# Editing a minibinder against a Streptomycetaceae anti-anti-sigma factor

Our target is an anti-anti-sigma factor from Streptomycetaceae.

Target sequence: MTIEWQYTAGEDFGLLSLAGYLGPEGAHRFTGAIDWVMARGTGPVVVDMTGLRGWSLAGQLAVTEAARRLTEHGRGLELAAIPADGSLVPDGDCPPIAVHSDLAAALAAHGARDQGDVGRQE

Starting binder: GLRLRAARRRSAIVQAENFIRFLRRKRERGEFEEIIKLIIRFYRYFRRSFPDYESILERALRRFFQ

The predicted pose of the binder on its target:
Amino acid sequence: MTIEWQYTAGEDFGLLSLAGYLGPEGAHRFTGAIDWVMARGTGPVVVDMTGLRGWSLAGQLAVTEAARRLTEHGRGLELAAIPADGSLVPDGDCPPIAVHSDLAAALAAHGARDQGDVGRQE
Amino acid sequence: GLRLRAARRRSAIVQAENFIRFLRRKRERGEFEEIIKLIIRFYRYFRRSFPDYESILERALRRFFQ
């Protein structure tokens, strides 16, 4: 099991949307997505985990490594909607990772309108 | 500014709540051996990441052990 990813450029941040299972195979693909994102934009990267069914330790480690890489380039990593079957428990001197309860909260933190999220209307 | 402090406080709450939920699941599954190590590791990270909000995690941990 692995992931699919999609990147959406925001004005002051990048949005990396994940779907599937962020396990050992998914971690490889996530790292590749981060490699791609490193070539784009200059602001923080919000990883939207709403579409994830879960993540393994390998996936969690890939996320903390992405946070280190982004921080080294003056960016930052933020998470939205962490899967219920795990927690972010970083090792070492992992830089701070902002965590939002859901995507709407993450967008609000960046000043995006909730209805600018038109695709979120019910 | 005040908006950044509110967002940081909210993130601290979410992360503390996620961590306690994770610990409760480990306890329910009888996976006790790592709980103390996980608490020490997470607390060190949390204190560094949210220096003004340590009490949020401390209160949550107190409740977890009751």

Every structure and outcome here is a prediction, computed for the binding interface rather than measured.

## Glutamine 15 to valine, tyrosine 45 to arginine

We begin with two binder edits, and predicted affinity falls sharply. In the parent sequence, our best so far, Gln15 and Tyr45 sit on different helices, and both hydrogen-bond to the backbone of target Ile97. Tyr45 also rests against the target's Pro90 and Pro96. With both replaced, no reliable pose emerges.

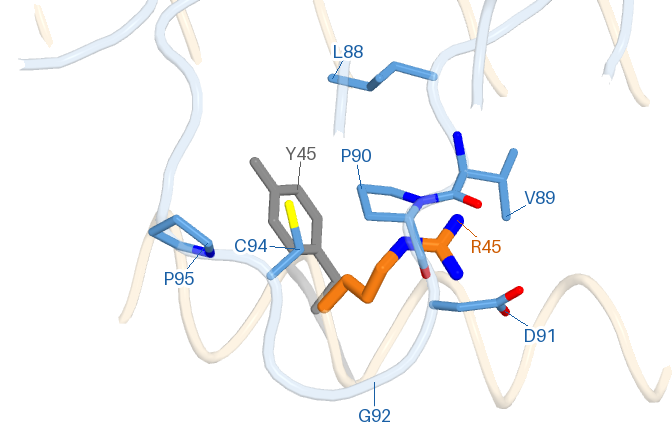
Tyrosine 45 to arginine, overlaid on the parent's pose near target Pro90 and Cys94, with the old side chain gray, the new one orange and the target blue. Dashes in these pictures mark polar contacts in a single prediction; some don't hold up in repeat predictions, and the text doesn't count them.

## Tyrosine 45 to glutamine

This edit alone ranks far worse, and the binder's placement is again uncertain. Glutamine can hydrogen-bond, but it probably cannot replace a ring lying against the target's prolines.

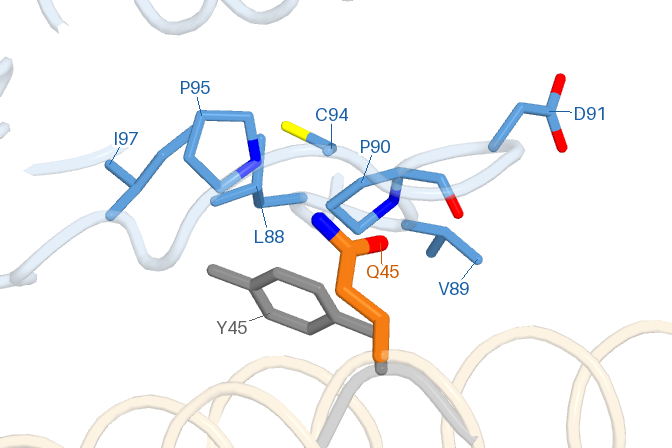
Tyrosine 45 to glutamine, overlaid on the parent's pose near target Pro90 and Ile97.

## Valine 14 to threonine, arginine 41 to methionine

The calculation disfavors this pair. On the binder's second helix, methionine keeps the contact with target Val89 but gives up arginine's salt bridge to target Asp91. On the first, threonine loses target Ser101. Either loss could matter.

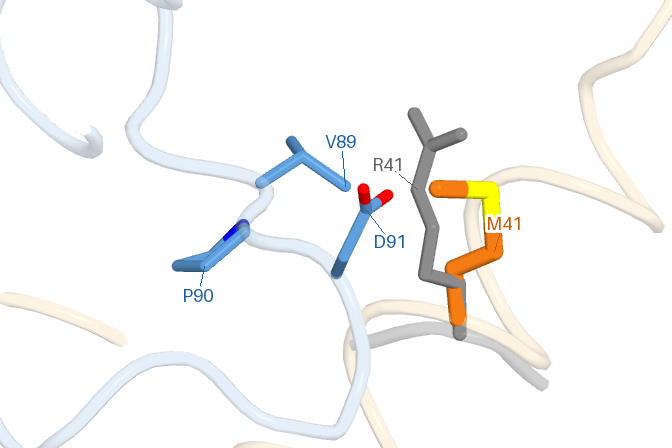
Arginine 41 to methionine, beside target Val89, Pro90 and Asp91.

## Arginine 3 to lysine, serine 11 to threonine

These conservative edits rank far worse, leaving no dependable pose. Binder Arg3 has no stable contact in the parent, while Ser11 hydrogen-bonds to the backbone of target Val99. Threonine's extra methyl may crowd that strand, though the pair doesn't isolate it.

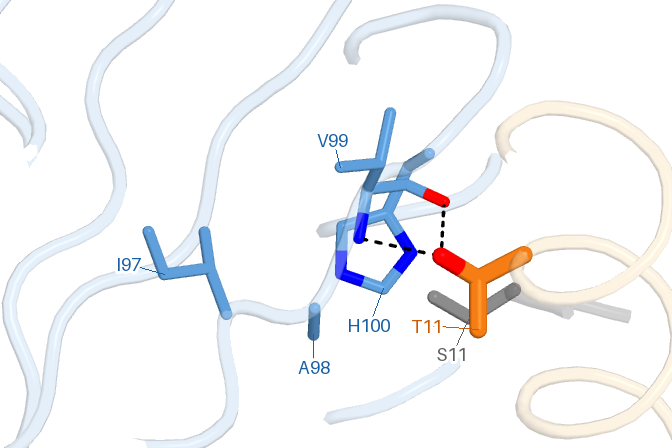
Serine 11 to threonine, beside target Ile97 through His100.

## Glutamine 15 to threonine, leucine 38 to isoleucine

Here predicted affinity falls. Threonine, perhaps too short, loses the hydrogen bond to target Ile97 and only grazes target Val99. Binder position 38 just brushes target Val89 either way, but neighboring contacts shift too, so the cause remains open.

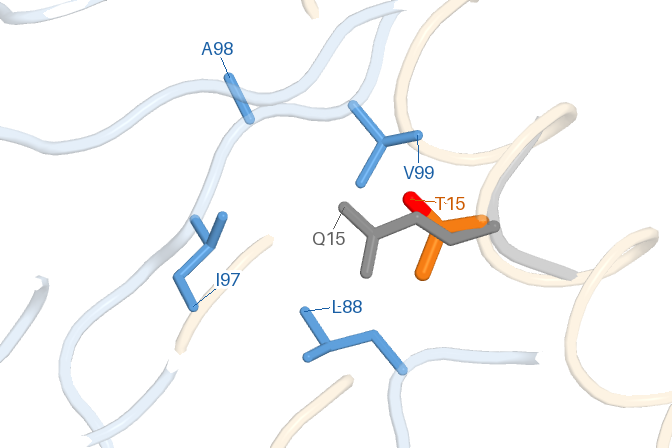
Glutamine 15 to threonine, near target Ile97 and Val99.

## Arginine 3 to histidine

The ranking is essentially unchanged, and we keep the parent sequence. Neither side chain, near the start of the binder's first helix, holds a lasting contact here.

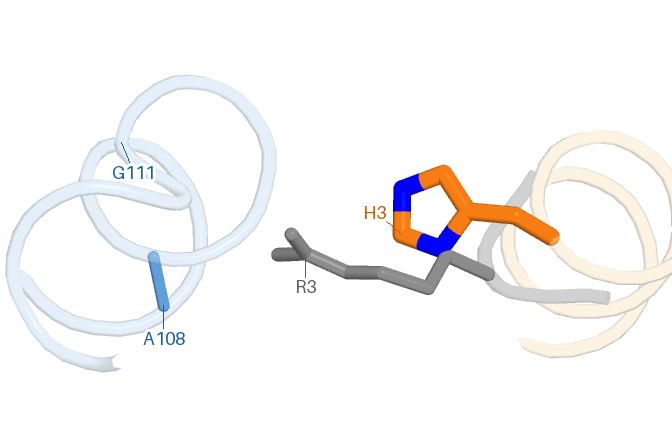
Arginine 3 to histidine, near target Ala108 and Gly111.

## Asparagine 18 to leucine

This edit is favored by the calculation. On the binder's first helix, asparagine only skims the target's Ile82, Ser87 and Val99, whereas leucine settles against Ile82. A nonpolar partner plausibly suits that isoleucine better than an amide does. We carry Leu18 forward.

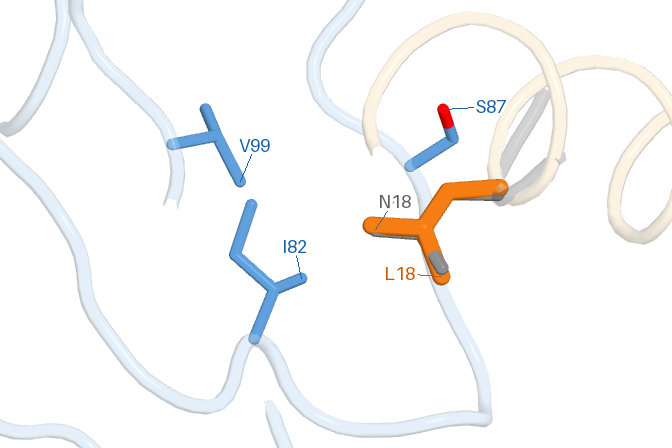
Asparagine 18 to leucine, among target Ile82, Ser87 and Val99.

## Alanine 12 to valine, phenylalanine 22 to leucine, serine 49 to alanine

Predicted affinity rises substantially. Binder Val12 makes no regular contact, and Leu22 keeps target Ser87 while releasing Gly86 and Val89. Binder Ala49 meets target Pro96 as serine did, with a less polar surface.

Elsewhere, binder Ala7 now reaches target Ala109, Phe42 reaches target Pro90, and Phe50 reaches target Pro96. The binder may be seated better overall, but we can't credit any one edit. All three enter the parent sequence.

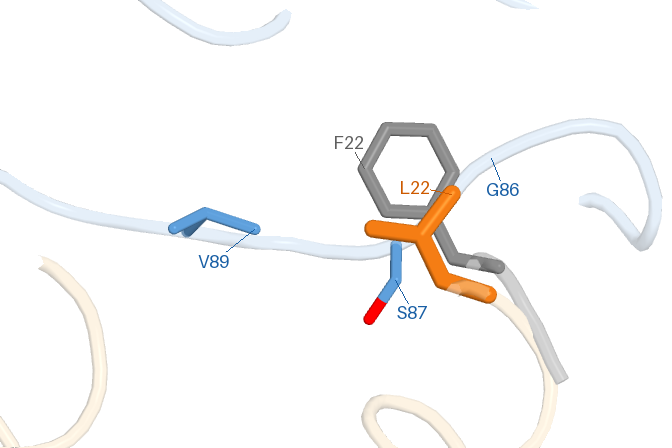
Phenylalanine 22 to leucine, beside target Gly86, Ser87 and Val89.

## Alanine 7 to serine, leucine 22 to glutamate, phenylalanine 42 to leucine

This design is strongly disfavored by the calculation. Binder Ser7 still meets target Ala109, but Glu22 hardly reaches target Ser87, and Leu42 loses target Pro90 and most of its hold on Val89. Looser packing along this loop is a plausible cause.

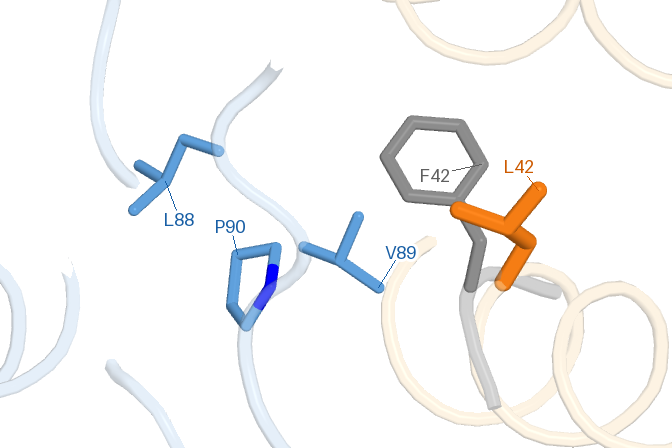
Phenylalanine 42 to leucine, beside target Leu88, Val89 and Pro90.

## Glycine 1 to serine, arginine 8 to alanine

Together these rank better, and we keep both. Neither the binder's tip nor position 8 on its first helix engages the target steadily, before or after. Binder Ser11 gains a contact with target Ala98, but the contacts leave the improvement largely unexplained.

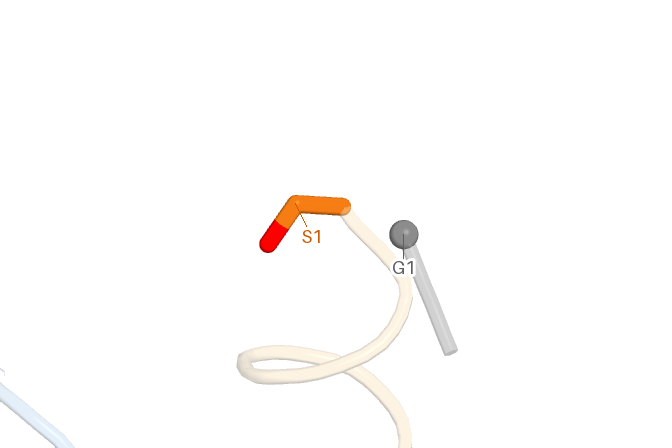
Glycine 1 to serine, with no target residue near enough to draw.

## Phenylalanine 42 to tyrosine, tyrosine 45 to valine, alanine 49 to isoleucine

Predicted affinity falls steeply, and no trustworthy pose is found. In the parent, these second-helix residues cover the target's Val89, Pro90, Cys94 and Pro96. Losing binder Tyr45 is a reasonable suspect, given the glutamine result, though added bulk on either side could contribute.

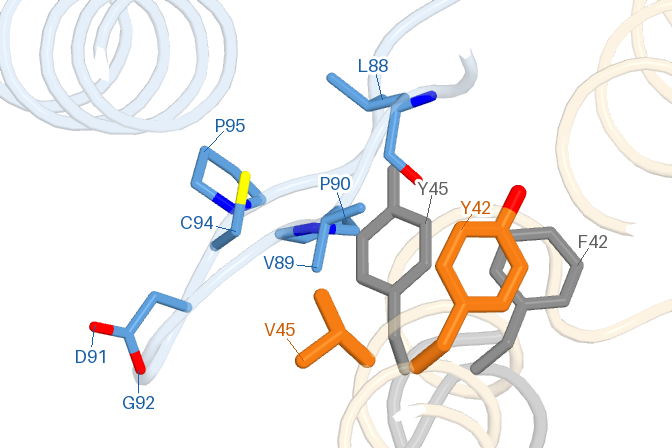
Tyrosine 45 to valine and phenylalanine 42 to tyrosine, near target Val89, Pro90 and Cys94.

## Arginine 3 to glycine, leucine 18 to phenylalanine, phenylalanine 42 to valine

This combination ranks much worse. In the current parent, binder Arg3 hydrogen-bonds to the backbone of target Ala109, and glycine loses that bond. Binder Val42 loses target Pro90. Phe18 adds the target's Val99 and Ser101 to its contact with Ile82, yet that wider reach doesn't rescue the design.

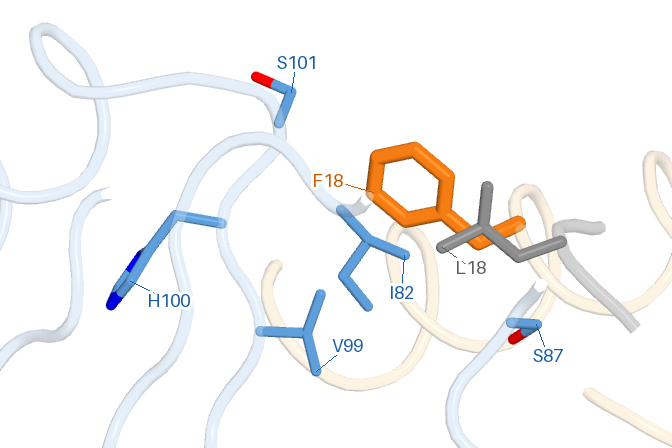
Leucine 18 to phenylalanine, among target Ile82, Val99 and Ser101.

## Glutamine 15 to tryptophan, arginine 41 to tyrosine, phenylalanine 42 to tryptophan

The calculation heavily disfavors these edits and cannot place the binder reliably. They remove the side chains that bond to the target's Ile97, Val89 and Asp91, and their large rings may also crowd the interface.

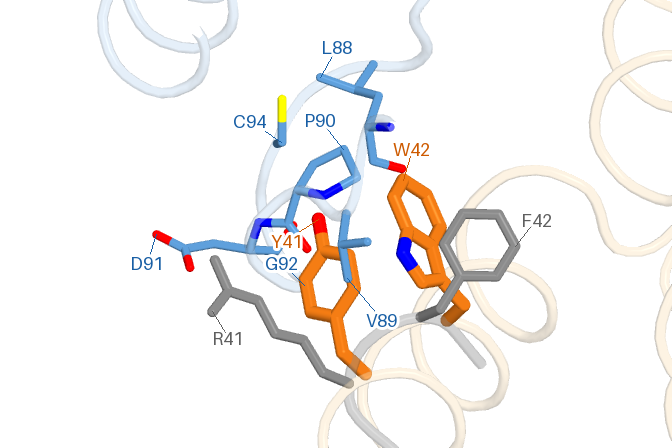
Arginine 41 to tyrosine and phenylalanine 42 to tryptophan, overlaid on the parent's pose near target Val89 and Asp91.

## Phenylalanine 42 to glutamine

Predicted affinity holds about level, so the parent stays. Glutamine loses target Pro90 but keeps Val89 and hydrogen-bonds to the backbone of target Leu88. Binder Tyr45 also gains a bond to the backbone of target Pro95. Polar contacts apparently can offset lost packing here.

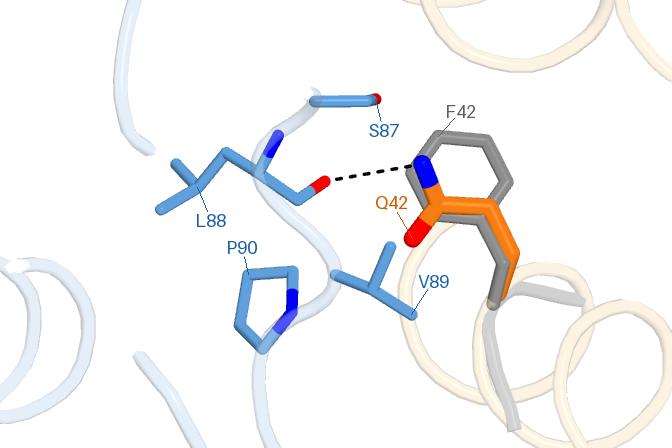
Phenylalanine 42 to glutamine, beside target Ser87 through Pro90.

## Alanine 6 to glutamate

This design ranks about the same and isn't adopted. Binder Arg3 picks up target Gly111, but position 6 stays out of steady contact, which may be why it tolerates a charge.

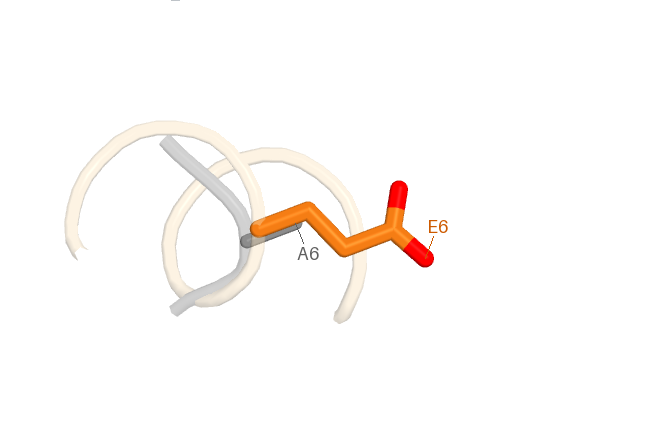
Alanine 6 to glutamate, with no target residue within drawing range.

## Tyrosine 45 to tryptophan

The larger ring ranks worse. It spreads across more of the target's loop and bonds to the backbone of Cys94 and Pro95, but loses tyrosine's hydrogen bond to target Ile97. That particular bond may be worth more than the extra coverage.

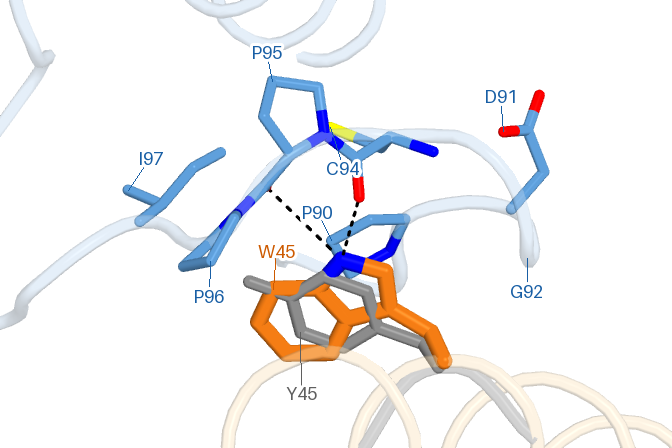
Tyrosine 45 to tryptophan, beside target Pro90, Cys94, Pro95 and Ile97.

## Leucine 22 to valine, arginine 25 to tyrosine

With this pair, predicted affinity falls. Binder Val22 still touches target Ser87, but Tyr25 loses arginine's hydrogen bond to the backbone of target Ala84 and finds no replacement. That loss may matter, though valine also suits a helix less well than leucine.

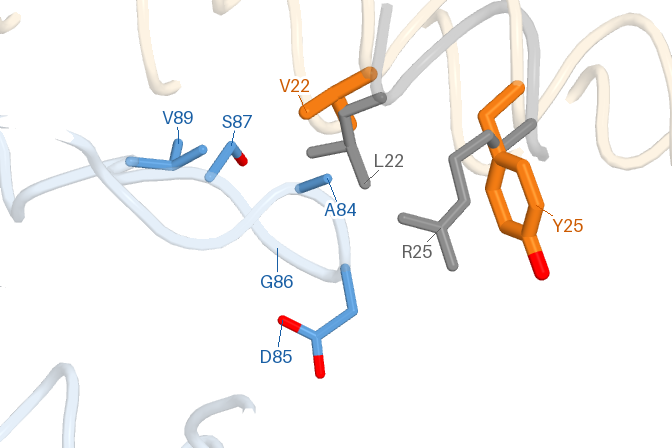
Leucine 22 to valine and arginine 25 to tyrosine, along target Ala84 through Ser87.

## What this target wants from a binder

Our best design combines glycine 1 to serine, arginine 8 to alanine, alanine 12 to valine, asparagine 18 to leucine, phenylalanine 22 to leucine and serine 49 to alanine. It ranks far better than the start, with a confidently predicted interface.

Final binder: SLRLRAAARRSVIVQAELFIRLLRRKRERGEFEEIIKLIIRFYRYFRRAFPDYESILERALRRFFQ

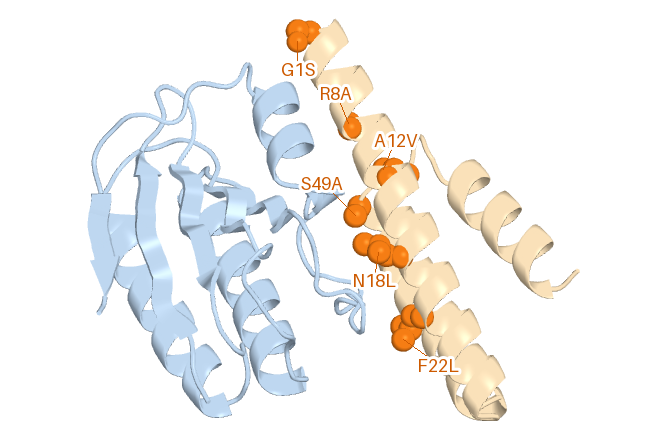
The final complex, with the target pale blue, the binder pale orange and side chains changed from the start as orange spheres.

The predictions favor hydrogen bonds to the target's backbone: binder Ser11 to Val99, Gln15 and Tyr45 to Ile97, and Arg25 to Ala84. They also favor binder Arg41, whose positive charge meets target Asp91. The clearest case is Tyr45, which supplies both a ring and a hydroxyl; the others were edited only in combinations.

Around those bonds, the predictions favor modest nonpolar side chains: binder Leu18 against target Ile82 and, with less direct evidence, Leu22 against target Ser87 and Ala49 against target Pro96. Binder position 42, facing target Val89, accepts phenylalanine or glutamine, while designs with leucine or valine there rank far worse, albeit alongside other edits.

The calculation argues against replacing binder Tyr45, trading away the other bonding side chains, or adding bulk simply to touch more of the target.